The target was a SAV0927 family protein from Gracilibacillus, possibly a single domain of it.

Target sequence: MKKLTLSYIKDEKQNSETRLISFIGNTIRFDLAIIQSPLFHPDLLVIDLNTNKYSKIQLDTLLEPNYVEHTFQYNEMEADDIKKYLSPIIAAYK

Starting design, a helical minibinder of 91 residues: SKKFKKMFEDLIKDDPKNKENLKIIVKNFKKDIKKYVKYFMKEQKSQNKVLNEIFKMIKETLSPEELKDPQKVKEAFREMIDAGEEVLKQQ

Computed backbone of the complex, before any changes:
């Protein structure tokens, strides 16, 4: 009986923290998962649970013009909402 | 008005998530009417499908001259929001 042997260039395990938040913005409800892991450091992985879009975010990329608009496909008003609500959370991580 | 109510009724029937989205719009429009008019003028698509349909209906209802007048756009928004609120009460 032949066994399948696989080789991985990288195979690492790491514990992570997941923070779940929900809030009402100007036009939509946001439901986000925020994942902190050494695998993403210094970024946080932010997942929009309603669209399954995600982005690696630091405070500077969160506030960068067009960054969350592009990665989450948000318009300006949706982007303003996520910047407002995520800024204090992301600023507290380091 | 009858046309506006039918639009909202059809949207809610098509997807129950549209009912939640309409509730958000009705509540937040009352808080800041000028912001919604400003967003209409920017012509940006929203992830809120109900808002996109409101924008489309206003563009189809007002003449090109009326669309240039922020007061006429505001009045159209109010009429649509009133219709949306009435539909929500009937649910």
């Amino acid at each position: 009986m032949k066994k399948l042997t696989l080789s991985y260039i990288k195979d690492e395990k790491q514990n992570s923290e997941t923070r779940l938040i929900s809030f009402i913005g100007n036009t939509i409800r946001f439901d986000l998962a925020i994942i902190q892991s050494p695998l993403f450091h210094p970024d946080l992985l932010v997942i929009d649970l309603n669209t399954n879009k995600y982005s690696k975010i630091q405070l500077d990329t969160l506030l960068e013009p067009n960054y969350v608009e592009h990665t989450f496909q948000y318009n300006e008003m949706e982007a303003d909402d996520i910047k407002k609500y995520l800024s204090p959370i992301i600023a507290a991580y380091k | 008005s009858k046309k506006f109510k039918k639009m909202f009724e059809d949207l809610i029937k098509d997807d129950p998530k549209n009912k939640e989205n309409l509730k958000i719009i009705v509540k937040n429009f009352k808080k800041d009417i000028k912001k919604y008019v400003k967003y209409f003028m920017k012509e940006q698509k929203s992830q809120n499908k109900v808002l996109n349909e409101i924008f489309k209906m206003i563009k189809e209802t007002l003449s090109p001259e009326e669309l240039k007048d922020p007061q006429k756009v505001k009045e159209a928004f109010r009429e649509m929001i009133d219709a949306g609120e009435e539909v929500l009460k009937q649910q």

The site centred on two stretches of the target: a loop and its flanking strands from Ile24 to Arg29, and an acidic run of helix and loop from Phe72 to Asp80. All structures and binding effects here were computed, not measured. Each trial made swaps in the incumbent, the best design so far.

## Trial 1: K35E+L51Q

Binder Lys35 grazed target Asn26, and binder Leu51 rested against target Thr27. The variant's predicted binding fell far below the incumbent's. No reliable pose emerged. Losing a nonpolar partner for the threonine may have hurt, but so may the charge reversal.

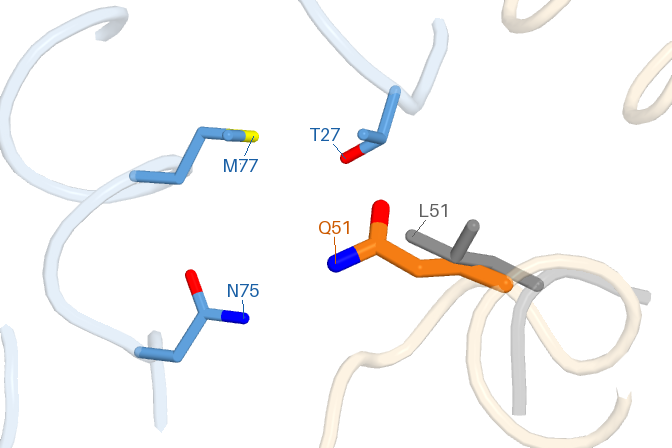
L51Q near target Thr27, Asn75 and Met77, with the old side chain gray, the new one orange and target residues blue. These views use one predicted model apiece and draw its polar contacts as dashes; a bond that most other predictions lack is treated as absent in the text.

## Trial 2: F4M

Binder Phe4, in helix 1, had no lasting contact with the target. Placed in the incumbent, F4M seemed inconsequential for modelled binding and was not kept. Methionine made no lasting contact either, which probably explains the indifference.

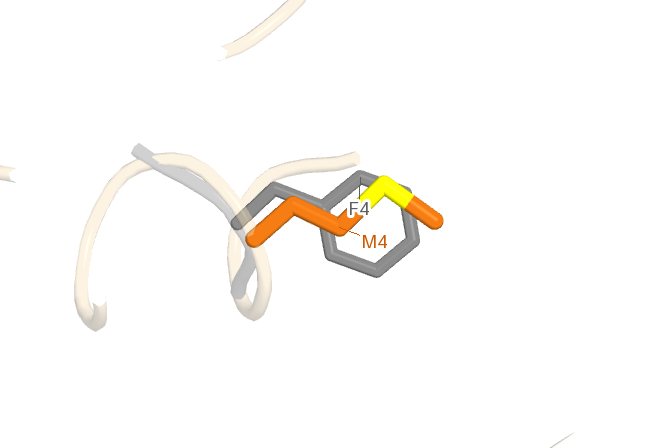
F4M, with no target residue close enough to draw.

## Trial 3: E43D

Binder Glu43 lay in the loop after helix 3, without a steady target partner. In simulations, the E43D variant was predicted to bind more favorably, and it became the incumbent. Aspartate also lacked a partner, so contacts did not explain the gain; perhaps the shorter side chain suited the loop's shape.

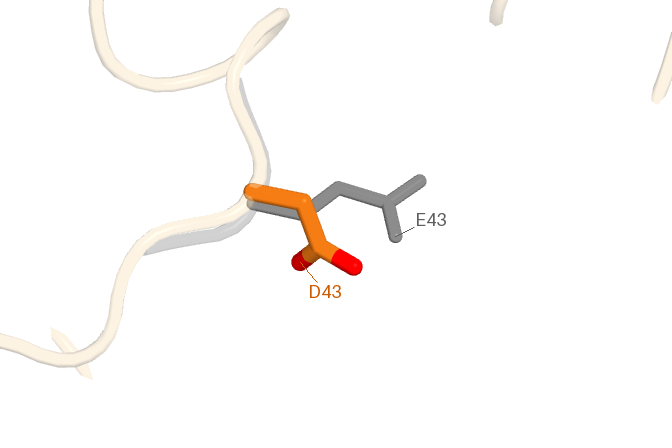
E43D, with no target residue within drawing distance.

## Trial 4: N28D+Q44K+Q47K+L51F

Binder Asn28, Gln44 and Gln47 hydrogen-bonded to the target backbone, at Gly25/Asn26, Glu76 and Phe72/Gln73 respectively, while binder Leu51 touched target Thr27. These swaps were predicted to leave the binder holding far less tightly. The complex could not be modelled with confidence. I suspect disrupted backbone recognition, though no single swap could be blamed.

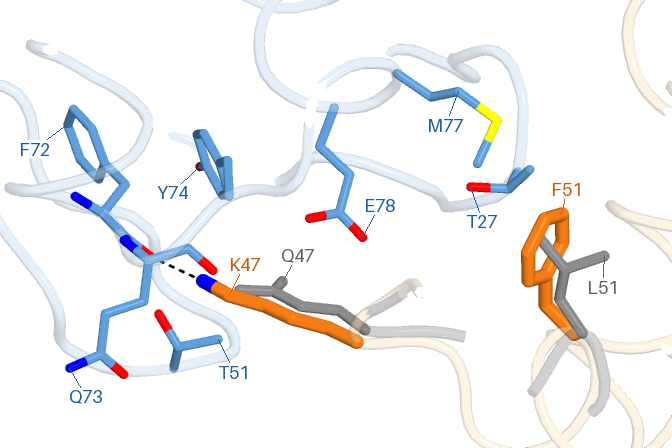
Q47K and L51F, with target residues including Thr27, Phe72, Gln73 and Glu78.

## Trial 5: Y39R

Binder Tyr39, in helix 3, lay against target Met77. The Y39R variant underperformed the incumbent in predicted binding. Arginine still touched the methionine and added a salt bridge to target Glu76, while binder Gln47 reached target Ile28. An aromatic ring against methionine was probably worth more than another ion pair.

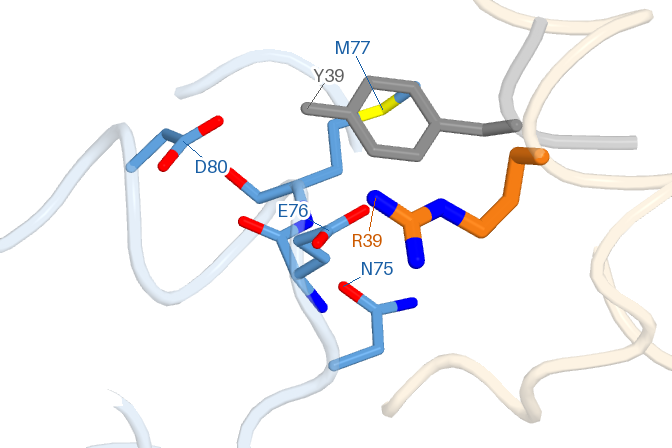
Y39R beside target Asn75, Glu76, Met77 and Asp80.

## Trial 6: Y36M+K42E+K45D+N48H

Binder Tyr36 and Asn48 touched target Thr27 and hydrogen-bonded to its loop's backbone. Binder Lys42 paired with target Glu76, and binder Lys45 bonded through its backbone to target Asn75. Together, the swaps seemed unfavorable to modelled binding.

In the binder, Met36 disengaged, Glu42 put like charge beside target Glu76, and His48 shifted to target Ile28 and Glu78; Asp45 kept the backbone bond. Repulsion and lost hydrogen bonds plausibly outweighed gains such as a salt bridge from binder Glu20 to target Arg29.

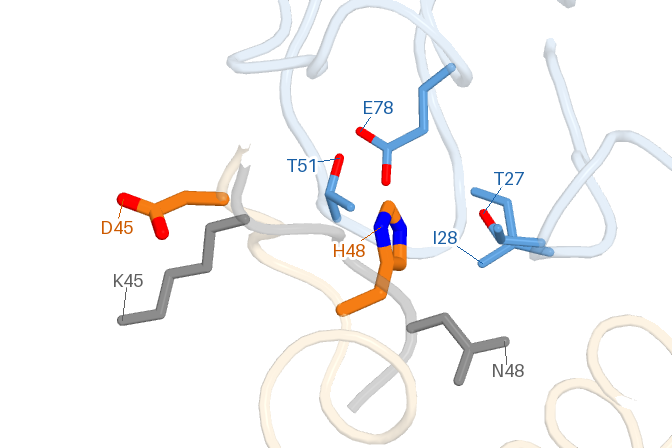
N48H and K45D with target Thr27, Ile28, Thr51 and Glu78.

## Trial 7: I24N+Q44K

Binder Ile24, in helix 2, nestled against the target's Ile24, Thr27 and Ile28, and binder Gln44 lay along target Asn75 and Glu76. In simulations, this variant's computed binding was far less favorable than the incumbent's. It found no dependable placement. Asparagine likely suited that hydrophobic patch poorly, although removing the glutamine's amide could also have mattered.

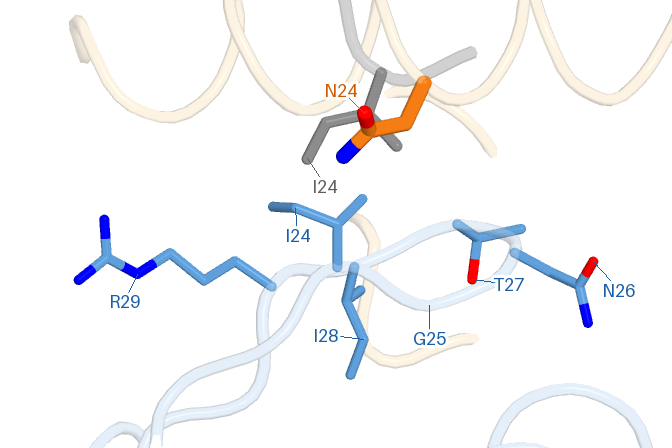
I24N facing target Ile24 through Arg29.

## Trial 8: N28D+Q47K

Binder Asn28 held the target backbone at Gly25 and Asn26, as binder Gln47 did at Phe72 and Gln73. By prediction, the pair left the binder far more weakly attached. Its position was unresolved. Aspartate cannot donate hydrogen bonds as an amide does, and lysine has a different geometry, so either swap might have broken an anchor.

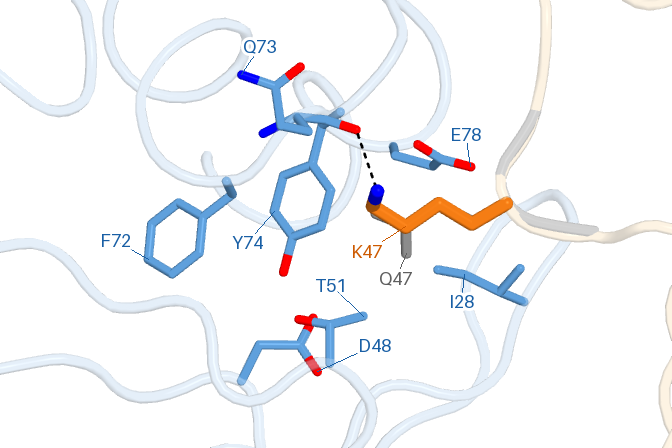
Q47K amid target residues including Phe72, Gln73, Tyr74 and Glu78.

## Trial 9: K42R+L51E

Binder Lys42 formed a salt bridge with target Glu76, and binder Leu51, in helix 4, met target Thr27. The variant's computed binding trailed the incumbent's by a wide margin. No trustworthy pose resulted. Arginine preserved the charge, making a carboxylate in leucine's place the likelier culprit, though neither swap was tested alone.

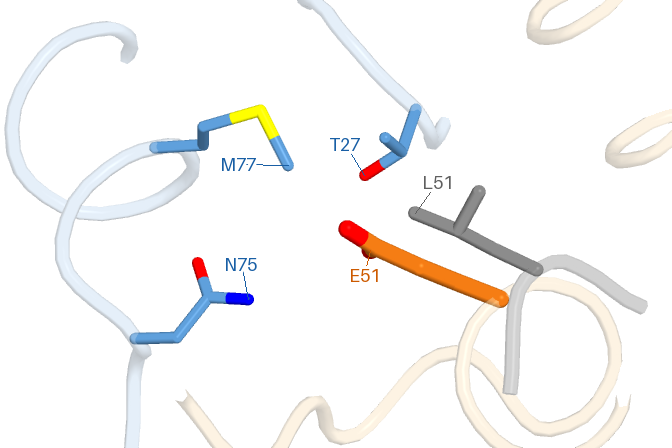
L51E near target Thr27, Asn75 and Met77.

## Trial 10: N48Q

Binder Asn48, in the loop, sat against target Thr27 and hydrogen-bonded to its backbone. In the incumbent, N48Q seemed strongly unfavorable to predicted binding. The binder could no longer be placed reliably. Glutamine offers the same amide one methylene farther out, suggesting that reach was critical.

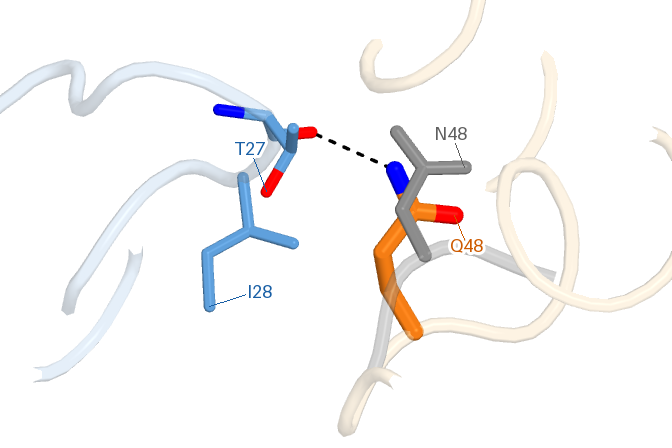
N48Q beside target Thr27 and Ile28.

## Trial 11: L11A+Y36F+M41Q+Q90E

Of these binder residues, only Tyr36 steadily engaged the target, touching Thr27 and hydrogen-bonding to the backbone of Asn26. Simulations predicted that the variant would bind more favorably than the incumbent, and all four swaps were carried forward.

Binder Phe36 lost the hydrogen bond but stayed against target Thr27, now joined by binder Ile25. Since methionine had disengaged here, the ring perhaps mattered more than the hydroxyl, but the gain could have come from the other swaps.

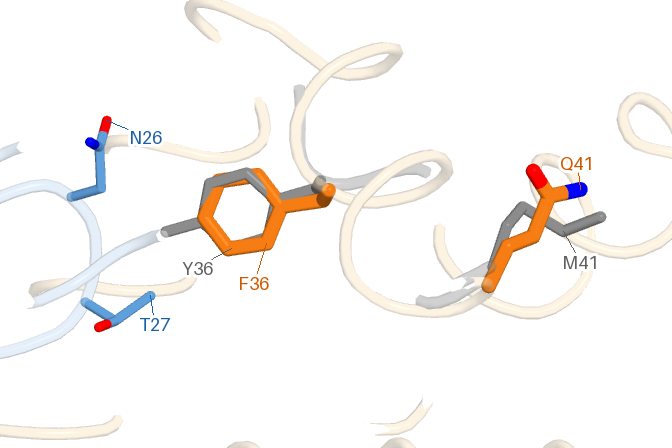
Y36F and M41Q with target Asn26 and Thr27.

## Trial 12: N48Q+K49P

Binder Asn48 still held target Thr27, while binder Lys49, opening helix 4, had no regular target partner. The swaps were expected, from the model, to leave binding far weaker. Glutamine retained the backbone bond and touched target Thr27 and Ile28, proline stayed uninvolved, and binder Tyr39 lost a contact with target Glu76. These modest changes hardly explained so large a drop.

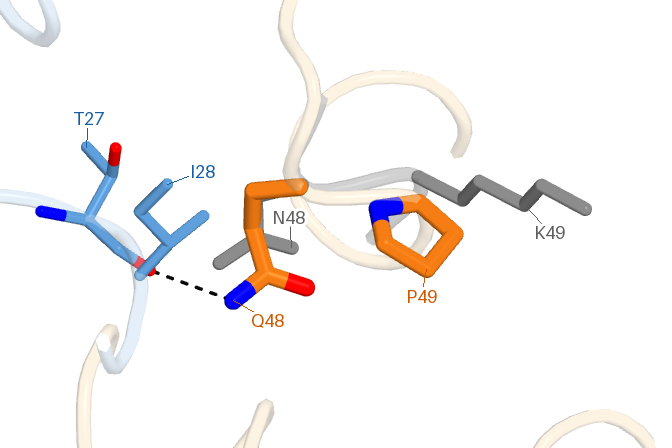
N48Q and K49P with target Thr27 and Ile28.

## Trial 13: K49P+F55Y

Neither Lys49 nor Phe55, both in binder helix 4, consistently touched the target. The variant outperformed the incumbent in predicted binding and replaced it.

Binder Tyr55 just brushed target Met77, binder Lys35 settled against that methionine, and binder Gln44 added a hydrogen bond to target Glu76. Binder Ile24 and Ile25 released target Arg29 and Thr27, respectively. Proline may have steadied the start of the helix, but its effect could not be separated from tyrosine's.

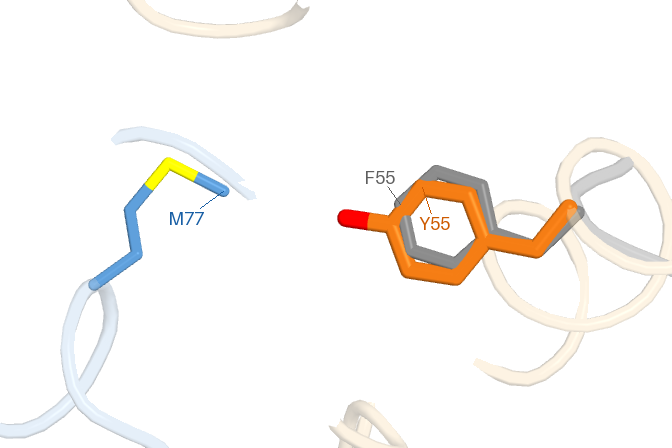
F55Y near target Met77.

## Trial 14: E9K

Binder Glu9, in helix 1, made no persistent target contact. E9K appeared to make little difference to computed binding, and the incumbent stayed. Lysine found no partner either, so the reversed charge was presumably too remote to matter.

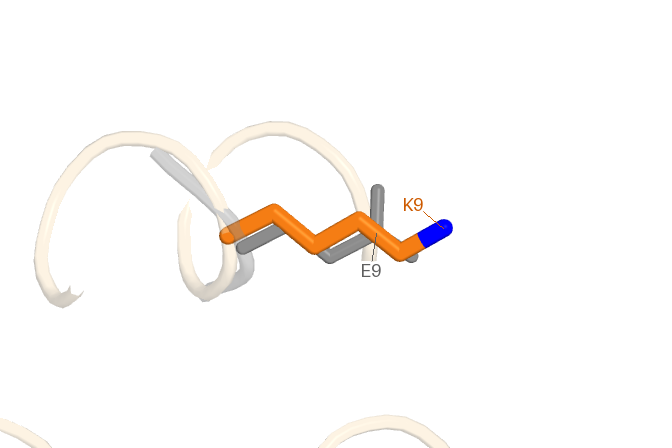
E9K, with no target residue near enough to show.

## Trial 15: N48Q

Binder Asn48, bonded to the backbone of target Thr27, now had a proline neighbour. In simulations, the N48Q variant was predicted to bind far less favorably than the incumbent.

Glutamine kept the bond but leaned on target Ile28 instead. Binder Asn28, Lys35 and Phe36 lost their packing against target Asn26, Met77 and Thr27, respectively, though contacts formed elsewhere. The extra length probably displaced the interface, consistent with every larger residue tried here faring poorly.

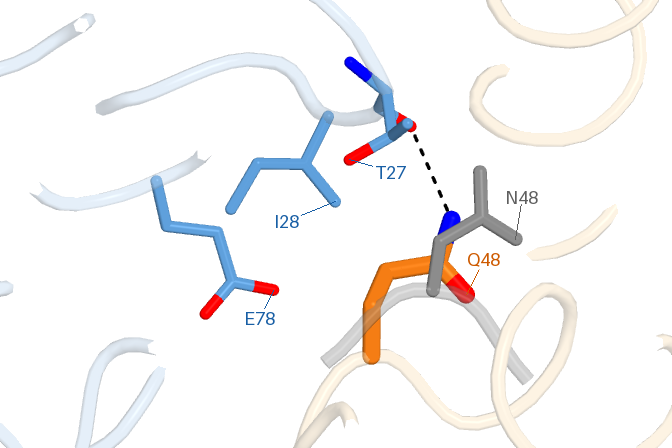
N48Q with target Thr27, Ile28 and Glu78.

## Trial 16: Y39F+K42R

Binder Tyr39 by now touched target Glu76 and Met77 and hydrogen-bonded to target Asp80; binder Lys42 lay along target Glu76 in a salt bridge. The prediction was that these swaps left the binder holding less tightly.

Phenylalanine kept only the methionine contact, arginine kept the salt bridge without the packing, and binder Gln44 lost its added hydrogen bond. The missing hydroxyl, the bulkier cation or both may have loosened this acidic edge.

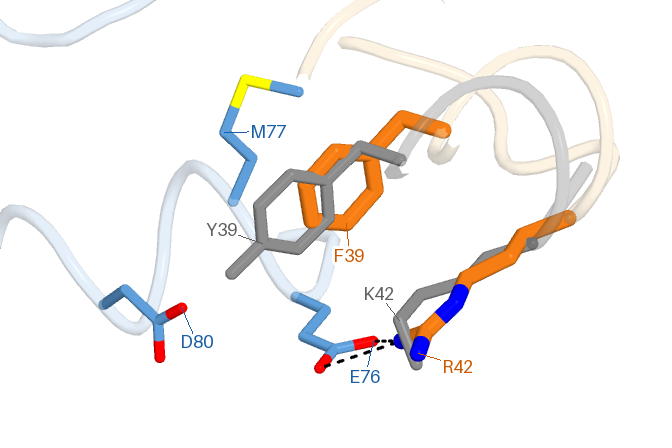
Y39F and K42R beside target Glu76, Met77 and Asp80.

## The best design

The best design came from trial 13 and carried L11A+Y36F+M41Q+E43D+K49P+F55Y+Q90E. Its interface was confidently modelled, and its predicted binding far exceeded that of the start.

Final sequence: SKKFKKMFEDAIKDDPKNKENLKIIVKNFKKDIKKFVKYFQKDQKSQNPVLNEIYKMIKETLSPEELKDPQKVKEAFREMIDAGEEVLKEQ

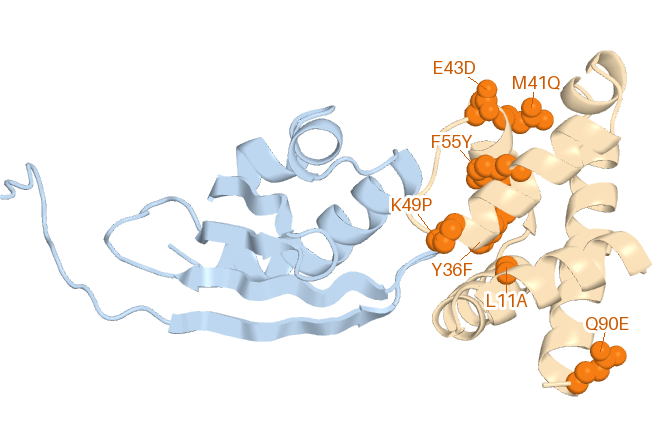
The final complex, with the target pale blue, the binder pale orange and side chains that differ from the start as orange spheres.

## What this target wants

The predictions favored neutral amides against the target backbone, supplied by binder Asn28, Gln44, Gln47 and Asn48. The evidence was cleanest for Asn48, where even glutamine was very costly. Around target Thr27, they favored nonpolar packing from binder Ile24 and Leu51, with an aromatic ring at binder position 36. Along the acidic stretch, they favored binder Tyr39 against target Met77 and Asp80, and binder Lys42 opposite target Glu76. Binder Ser46, never varied, hydrogen-bonded to target Glu78.

Predicted gains came from variants that largely preserved this core and changed its surroundings. In the binder, the models argued against a larger residue at 48 or arginine at 39. Less certainly, because the swaps came in combinations, they also disfavored charged replacements for the amides, polar residues at 24 or 51, and an acid at 42.